# Tuning a minibinder for a Rap1a immunity protein, side chain by side chain

The surface covered by this binder has a mixed character. One helix offers a patch of aromatic and other bulky side chains, a neighboring loop presents a leucine, and acidic residues lie alongside both. It belongs to a Rap1a immunity protein domain-containing protein from Alphaproteobacteria.

Target sequence: MRAFRILAPAVFAGALVASPVFADSHGGPSVYLAADLLSPCQEADNDARWGEAAETECEQYMIGFVDALKLTGAKESMGICAPELNTADEVRWAFMRWVHASYSKRKAMPANEAVLATLKENFACK

The binder is a 76-residue miniprotein that meets this surface with two helices.

Starting sequence: DNKTPDKKRWQRADQIADPIQKILKRPMRKIRNLYKYLRKKAGGKIARLLDRIFAFLLRIYRRQLKIVRRIAMALA

This is the structural model for those sequences.
């Protein structure tokens, strides 16, 4: 019994590796909205006192999002070819354009959904 | 937040920046494609030189984009 408890972490670790297919724990929509992400993305181009911090905040979000899509294989399955030259910066500008194309509707979307839509519209593989 | 985005201002900034970004991106994409082609064939000293040249050109490209976008937002 005690020796089997020590071995349980190894079984649990294997189950974690094999269990990422469980999608039933995805909760409701993100509280981080497109408007919340838009703020640092726009401030990155202002010569205000927060420009560098805002640039980092926006671009790290974009980098993390694209890297997660790549890690999970979803990037390829969705037909997304994110730019290779300047990924975070190109996605940032496309995101701002995408939100502003229908601002009153799109500002209230979850940020992750807005970024995904941006990638699908602007960086589709073809 | 006192900085609620002004749709009209942002659209003006994009109209200024977009054509300039396209002009900068097209030749840079061609340079990247040439670099990838030559890099496959290169070895040793030549490969390292190609890597340094491309890294330098990419750094210049990124700075140009940053400048263009900051000017466009300031003019909007």

Each trial makes one or more changes to the best design so far, called the parent, and is ranked against it. All structures and outcomes here come from computation, with nothing measured by experiment.

## Trial 1: Q21R

In terms of predicted binding, Q21R is neither a gain nor a loss. The binder's Q21, on helix 1, only grazes target W93. Arginine forms a salt bridge with target E90, but it also sits near the positive target R97, and binder D14 loses its hydrogen bond to W93. These effects may cancel, and the parent stays.

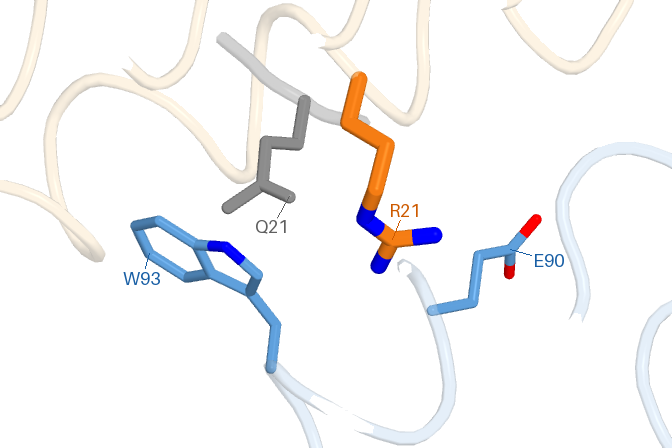
Q21R beside target E90 and W93, with the old side chain in gray, the new one in orange and target residues in blue. In every panel, a dashed line is a polar contact in that particular model; the description keeps to bonds found in a majority of the models.

## Trial 2: R70N

The R70N variant is predicted to bind about as strongly as the parent. On helix 2, R70 rests against target D45, while the shorter asparagine only skims the target loop at D45, N46 and D47. Binder K66 gains a hydrogen bond to the backbone of target A44, which may compensate. The change is not kept.

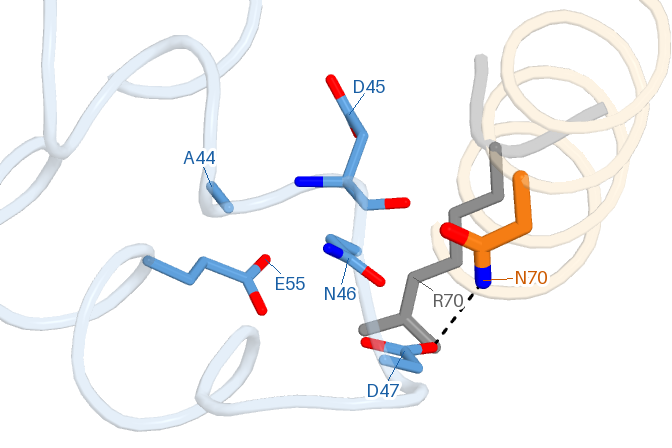
R70N with target A44, D45, N46, D47 and E55.

## Trial 3: Y61K

Y61K is expected to impair binding. The tyrosine on helix 2 lies against target L85, and with lysine there the binder has no reliable modelled placement. A charged, flexible side chain is plausibly a poor partner for leucine. Y61 stays.

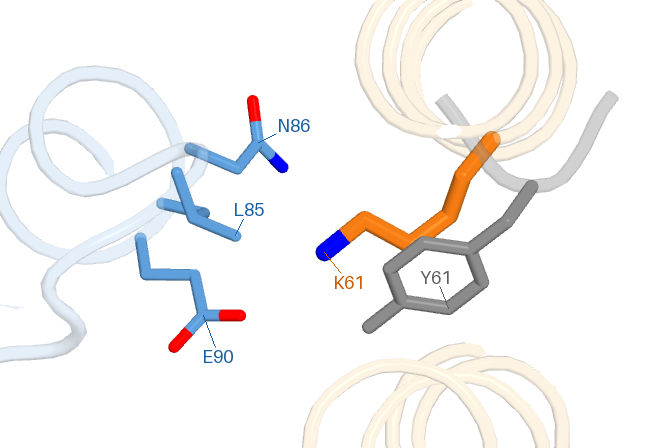
Y61K with target L85, N86 and E90.

## Trial 4: F54L

For F54L, the model expects binding to hold. F54, on helix 2, makes only glancing contact with target L85, whereas leucine settles against it. The closer fit brings no clear benefit, suggesting that either hydrophobic side chain serves. The parent keeps F54.

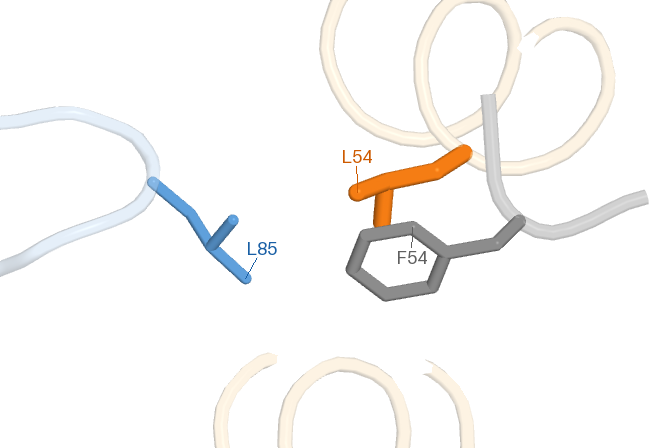
F54L next to target L85.

## Trial 5: W10K

As a variant of the parent, W10K is predicted to be a far weaker binder. The tryptophan on helix 1 nestles among target Q42, W93, M96, R97 and H100. The lysine variant cannot be placed on the target with any certainty. Lysine lacks the broad ring and would bring positive charge toward R97, and both could contribute. W10 is retained.

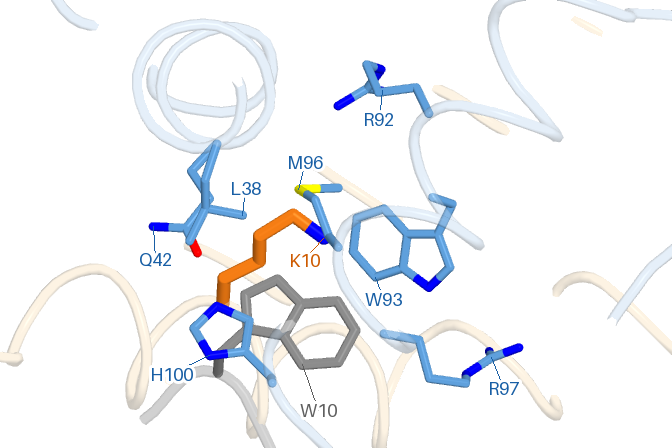
W10K laid onto the parent's pose, with target L38, Q42, R92, W93, M96, R97 and H100.

## Trial 6: K66E + R69E

K66E + R69E is a large step backward in predicted binding. On the parent's helix 2, K66 forms a salt bridge with target E55. R69 pairs with target D89 and leans on target W93, despite the nearby positive charge of target R92.

The double glutamate variant yields no dependable pose and is dropped. Repulsion from the acidic surface is a likely cause, though the trial cannot divide the cost between the changes.

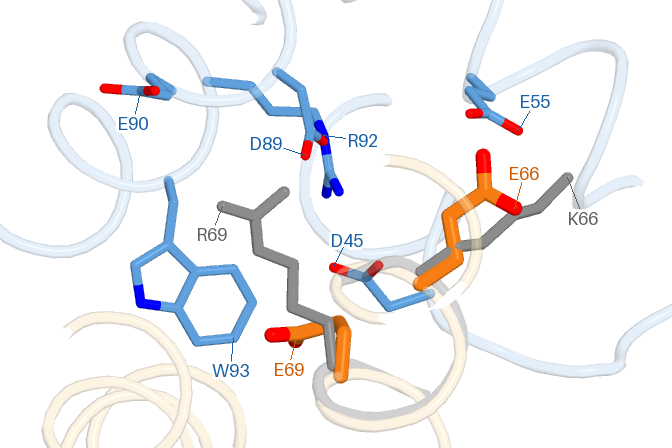
K66E + R69E laid onto the parent's pose, with target D45, E55, D89, E90, R92 and W93.

## Trial 7: D18L

With D18L, the modelled binding is about as strong as the parent's. D18, on helix 1, forms a salt bridge with target R97, which leucine hardly reaches. Binder D14 also loses its hydrogen bond to target W93. These polar contacts appear dispensable here, but removing them gains nothing, so D18 remains.

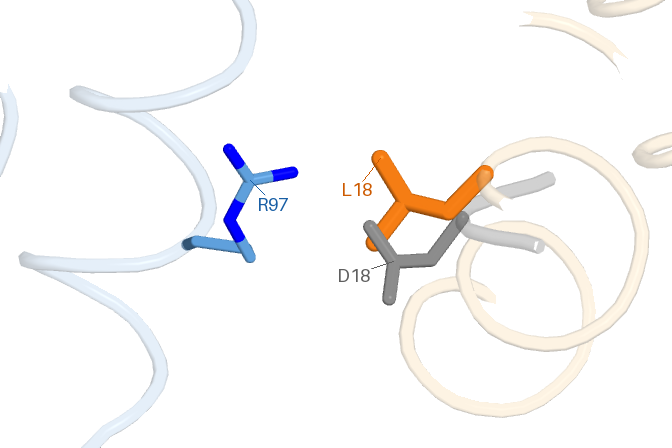
D18L next to target R97.

## Trial 8: Q21I

Q21I is predicted to make no real difference to binding. The glutamine's faint contact with target W93 disappears, and isoleucine finds no consistent partner. Binder D14 again loses its hydrogen bond to W93. Elsewhere, binder D1 meets target S102, and binder K7 hydrogen bonds to the backbone of target H100. Position 21 seems to tolerate quite different chemistries, and the parent is unchanged.

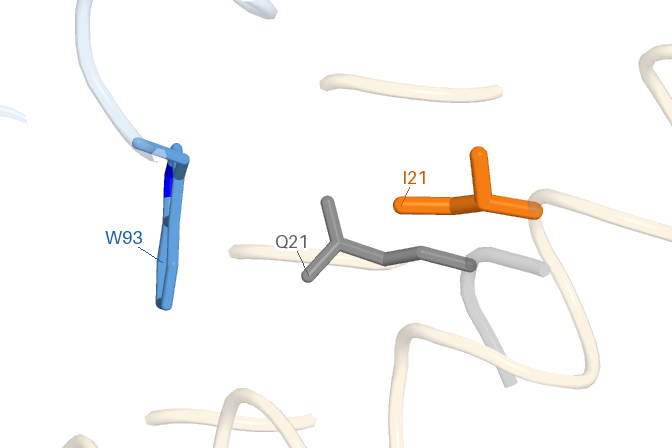
Q21I next to target W93.

## Trial 9: W10N + L65H

For W10N + L65H, the model expects binding to fall sharply. The variant gives up W10's packing against target Q42, W93, M96, R97 and H100. It also replaces L65 on helix 2, which only brushes target N86 and D89. No trustworthy pose emerges, and neither change is kept. Given W10K, the missing tryptophan is the likelier cause, but L65H may contribute.

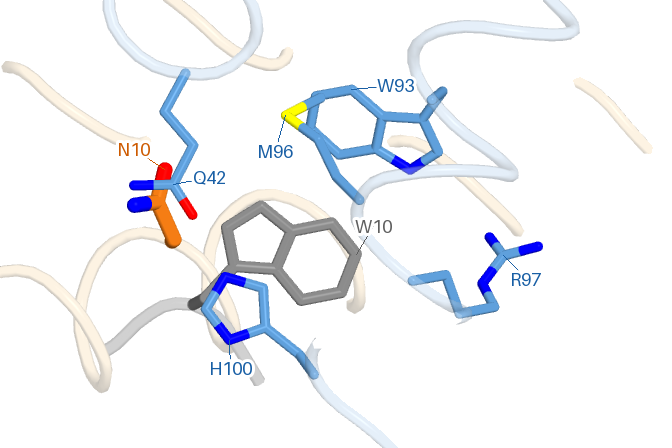
W10N laid onto the parent's pose, with target Q42, W93, M96, R97 and H100.

## Trial 10: K7S

K7S is predicted to be a far stronger binder than the parent. K7, early in helix 1, has only marginal contact with target H100 and A101. Serine sits against H100 and hydrogen bonds to it, while binder Q11 gains a hydrogen bond to that histidine's backbone. A small polar side chain may let this end of the helix seat more closely. The K7S design becomes the parent.

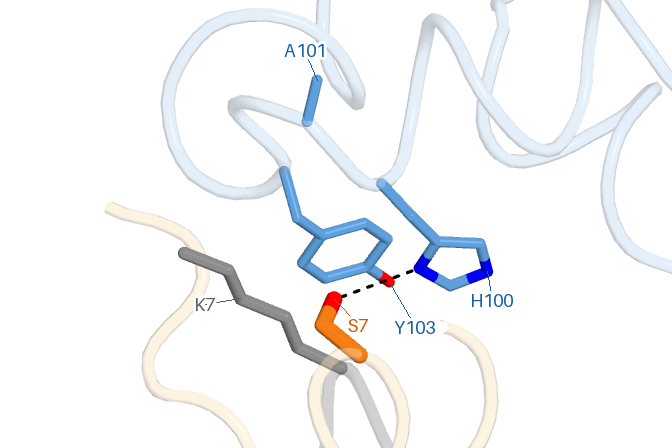
K7S with target H100, A101 and Y103.

## Trial 11: Y61V

In computed binding, Y61V is a large step backward from the new parent. Tyrosine reaches target L85, but valine holds no lasting contact. Binder M28 also leaves L85, binder K25 loses its salt bridge with target E90, and binder S7 no longer packs against target H100.

New contacts, from binder D1 to the backbone of target S104 and from S7 to target Y103, do not make up the difference. Together with Y61K, this suggests that the large ring helps seat the binder. Y61 stays.

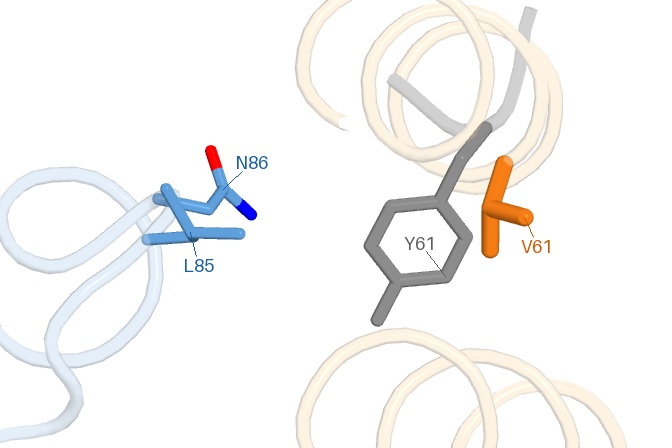
Y61V with target L85 and N86.

## Trial 12: Q11Y + R29E

The Q11Y + R29E variant is predicted to bind far more weakly than the parent. Both changes lie on helix 1. Q11 hydrogen bonds to the backbone of target H100, whereas tyrosine lies against H100 and bonds to the backbone of target A101. Position 29 just grazes target L85 before and after, and binder T4 loses its packing against target Y103.

These contacts do not readily explain so large a drop, and neither change is tested alone. Both are discarded.

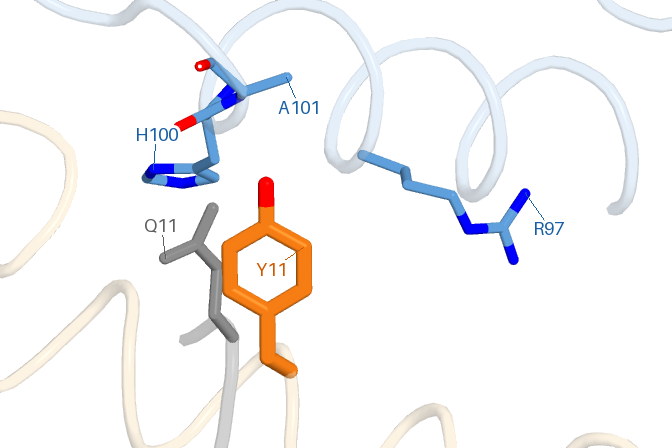
Q11Y with target R97, H100 and A101.

## Trial 13: N2S

N2S is expected to leave binding much as it is. In the binder's opening loop, N2 skims target H100 through Y103. Serine uses its backbone to hydrogen bond with target S104, while binder D1 loses a similar bond and binder S7 gains packing against Y103. This looks like an even trade, and N2 remains.

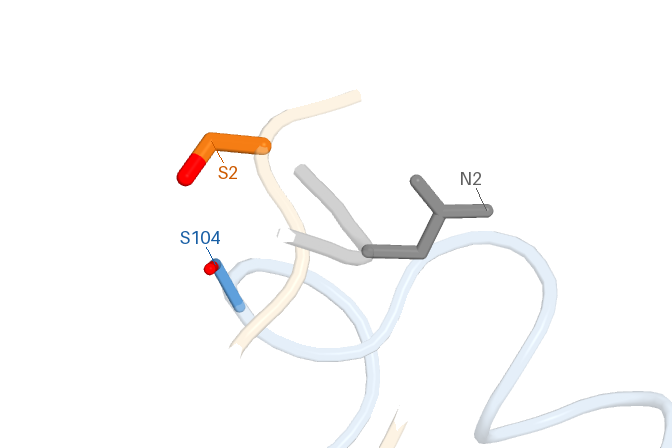
N2S next to target S104, with the parent laid onto the variant's pose.

## Trial 14: K3D + D14F

For K3D + D14F, the model expects binding to rise. Position 3, in the opening loop, has no persistent target contact in either form. On helix 1, D14's hydrogen bond to target W93 and salt bridge with target R97 give way to a phenyl ring packed against target W93, M96, R97 and H100.

Nearby, binder A17 now meets W93, binder W10 trades packing against R97 for a hydrogen bond to target Q42, and binder S7 shifts its packing from H100 to target Y103. Fuller coverage of the aromatic patch is a plausible explanation, although a charge effect from K3D cannot be excluded. Both changes enter the parent.

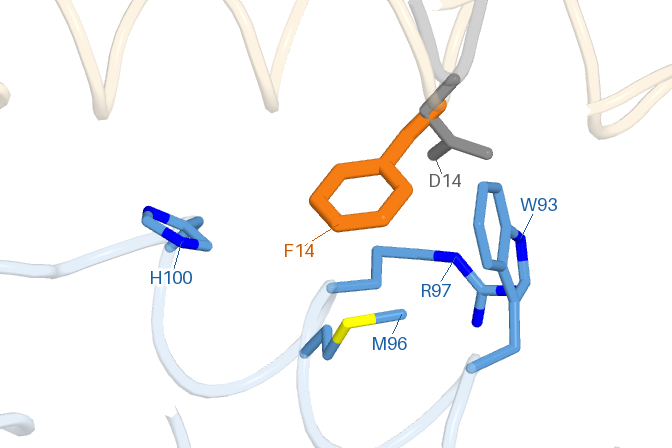
D14F with target W93, M96, R97 and H100.

## Trial 15: R32F

As a variant of that parent, R32F is a stronger binder in the model. R32, on helix 1, forms a salt bridge with target E84 and touches target L85. Phenylalanine gives up the charge pair and lies against both residues. Binder Q11 gains packing against target H100, and binder Y61 moves from L85 to target N86. A nonpolar ring may cover the leucine better than arginine does. R32F is carried forward.

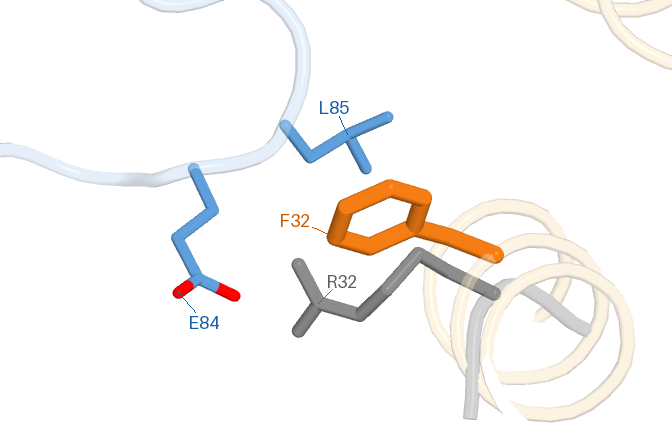
R32F with target E84 and L85.

## Trial 16: R62K

R62K is neither a gain nor a loss in predicted binding. In this parent, R62 on helix 2 forms salt bridges with target E55 and E59 and a hydrogen bond to target N86. Lysine simply rests against N86, and binder Y61 loses its contact there. The contacts do not explain why these losses cost so little. R62 stays.

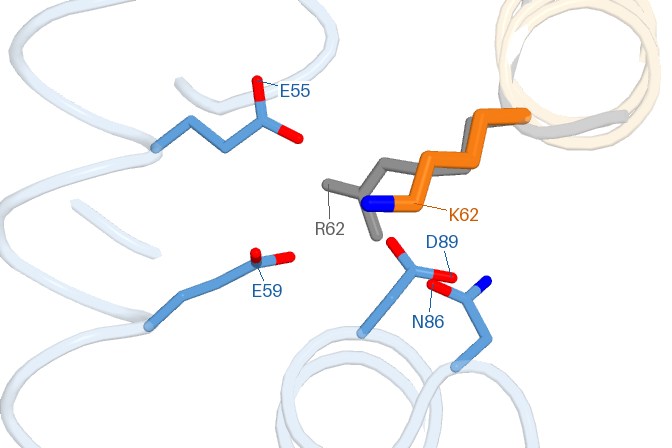
R62K with target E55, E59, N86 and D89.

## The best design

The top-ranked design carries K3D + K7S + D14F + R32F. It is predicted to bind far better than the starting sequence, and its interface is modelled with confidence.

Final sequence: DNDTPDSKRWQRAFQIADPIQKILKRPMRKIFNLYKYLRKKAGGKIARLLDRIFAFLLRIYRRQLKIVRRIAMALA

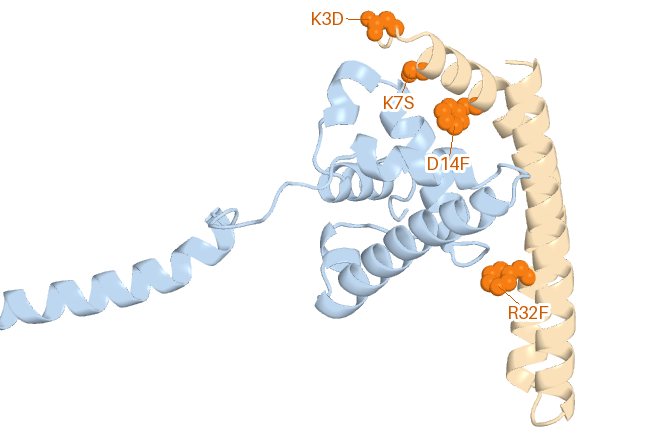
The final complex, with the target in pale blue, the binder in pale orange and side chains that differ from the start as orange spheres.

## What this target wants from a binder

The predictions favor aromatic side chains over the target patch formed by W93, M96, R97 and H100. Binder W10 appears central, since both variants lacking it fare far worse. F14 joins it there, though its benefit is seen only together with K3D. At the edge of this patch, small, polar S7 is much preferred to lysine, and both it and binder Q11 hydrogen bond to target H100.

Around the target loop from E84 to N86, the predictions again favor rings: phenylalanine at binder position 32 and tyrosine at 61, with M28 alongside. The acidic surface of target D45, D47, E55, E59 and D89 is met by positive side chains on helix 2, notably K66 and R69. Binder positions 18, 21, 54, 62 and 70 tolerate the changes tried, so a salt bridge gained or lost is not by itself a good guide to predicted binding.

The predictions argue against replacing W10, putting lysine or valine at position 61, making positions 66 and 69 both acidic, and combining Q11Y with R29E.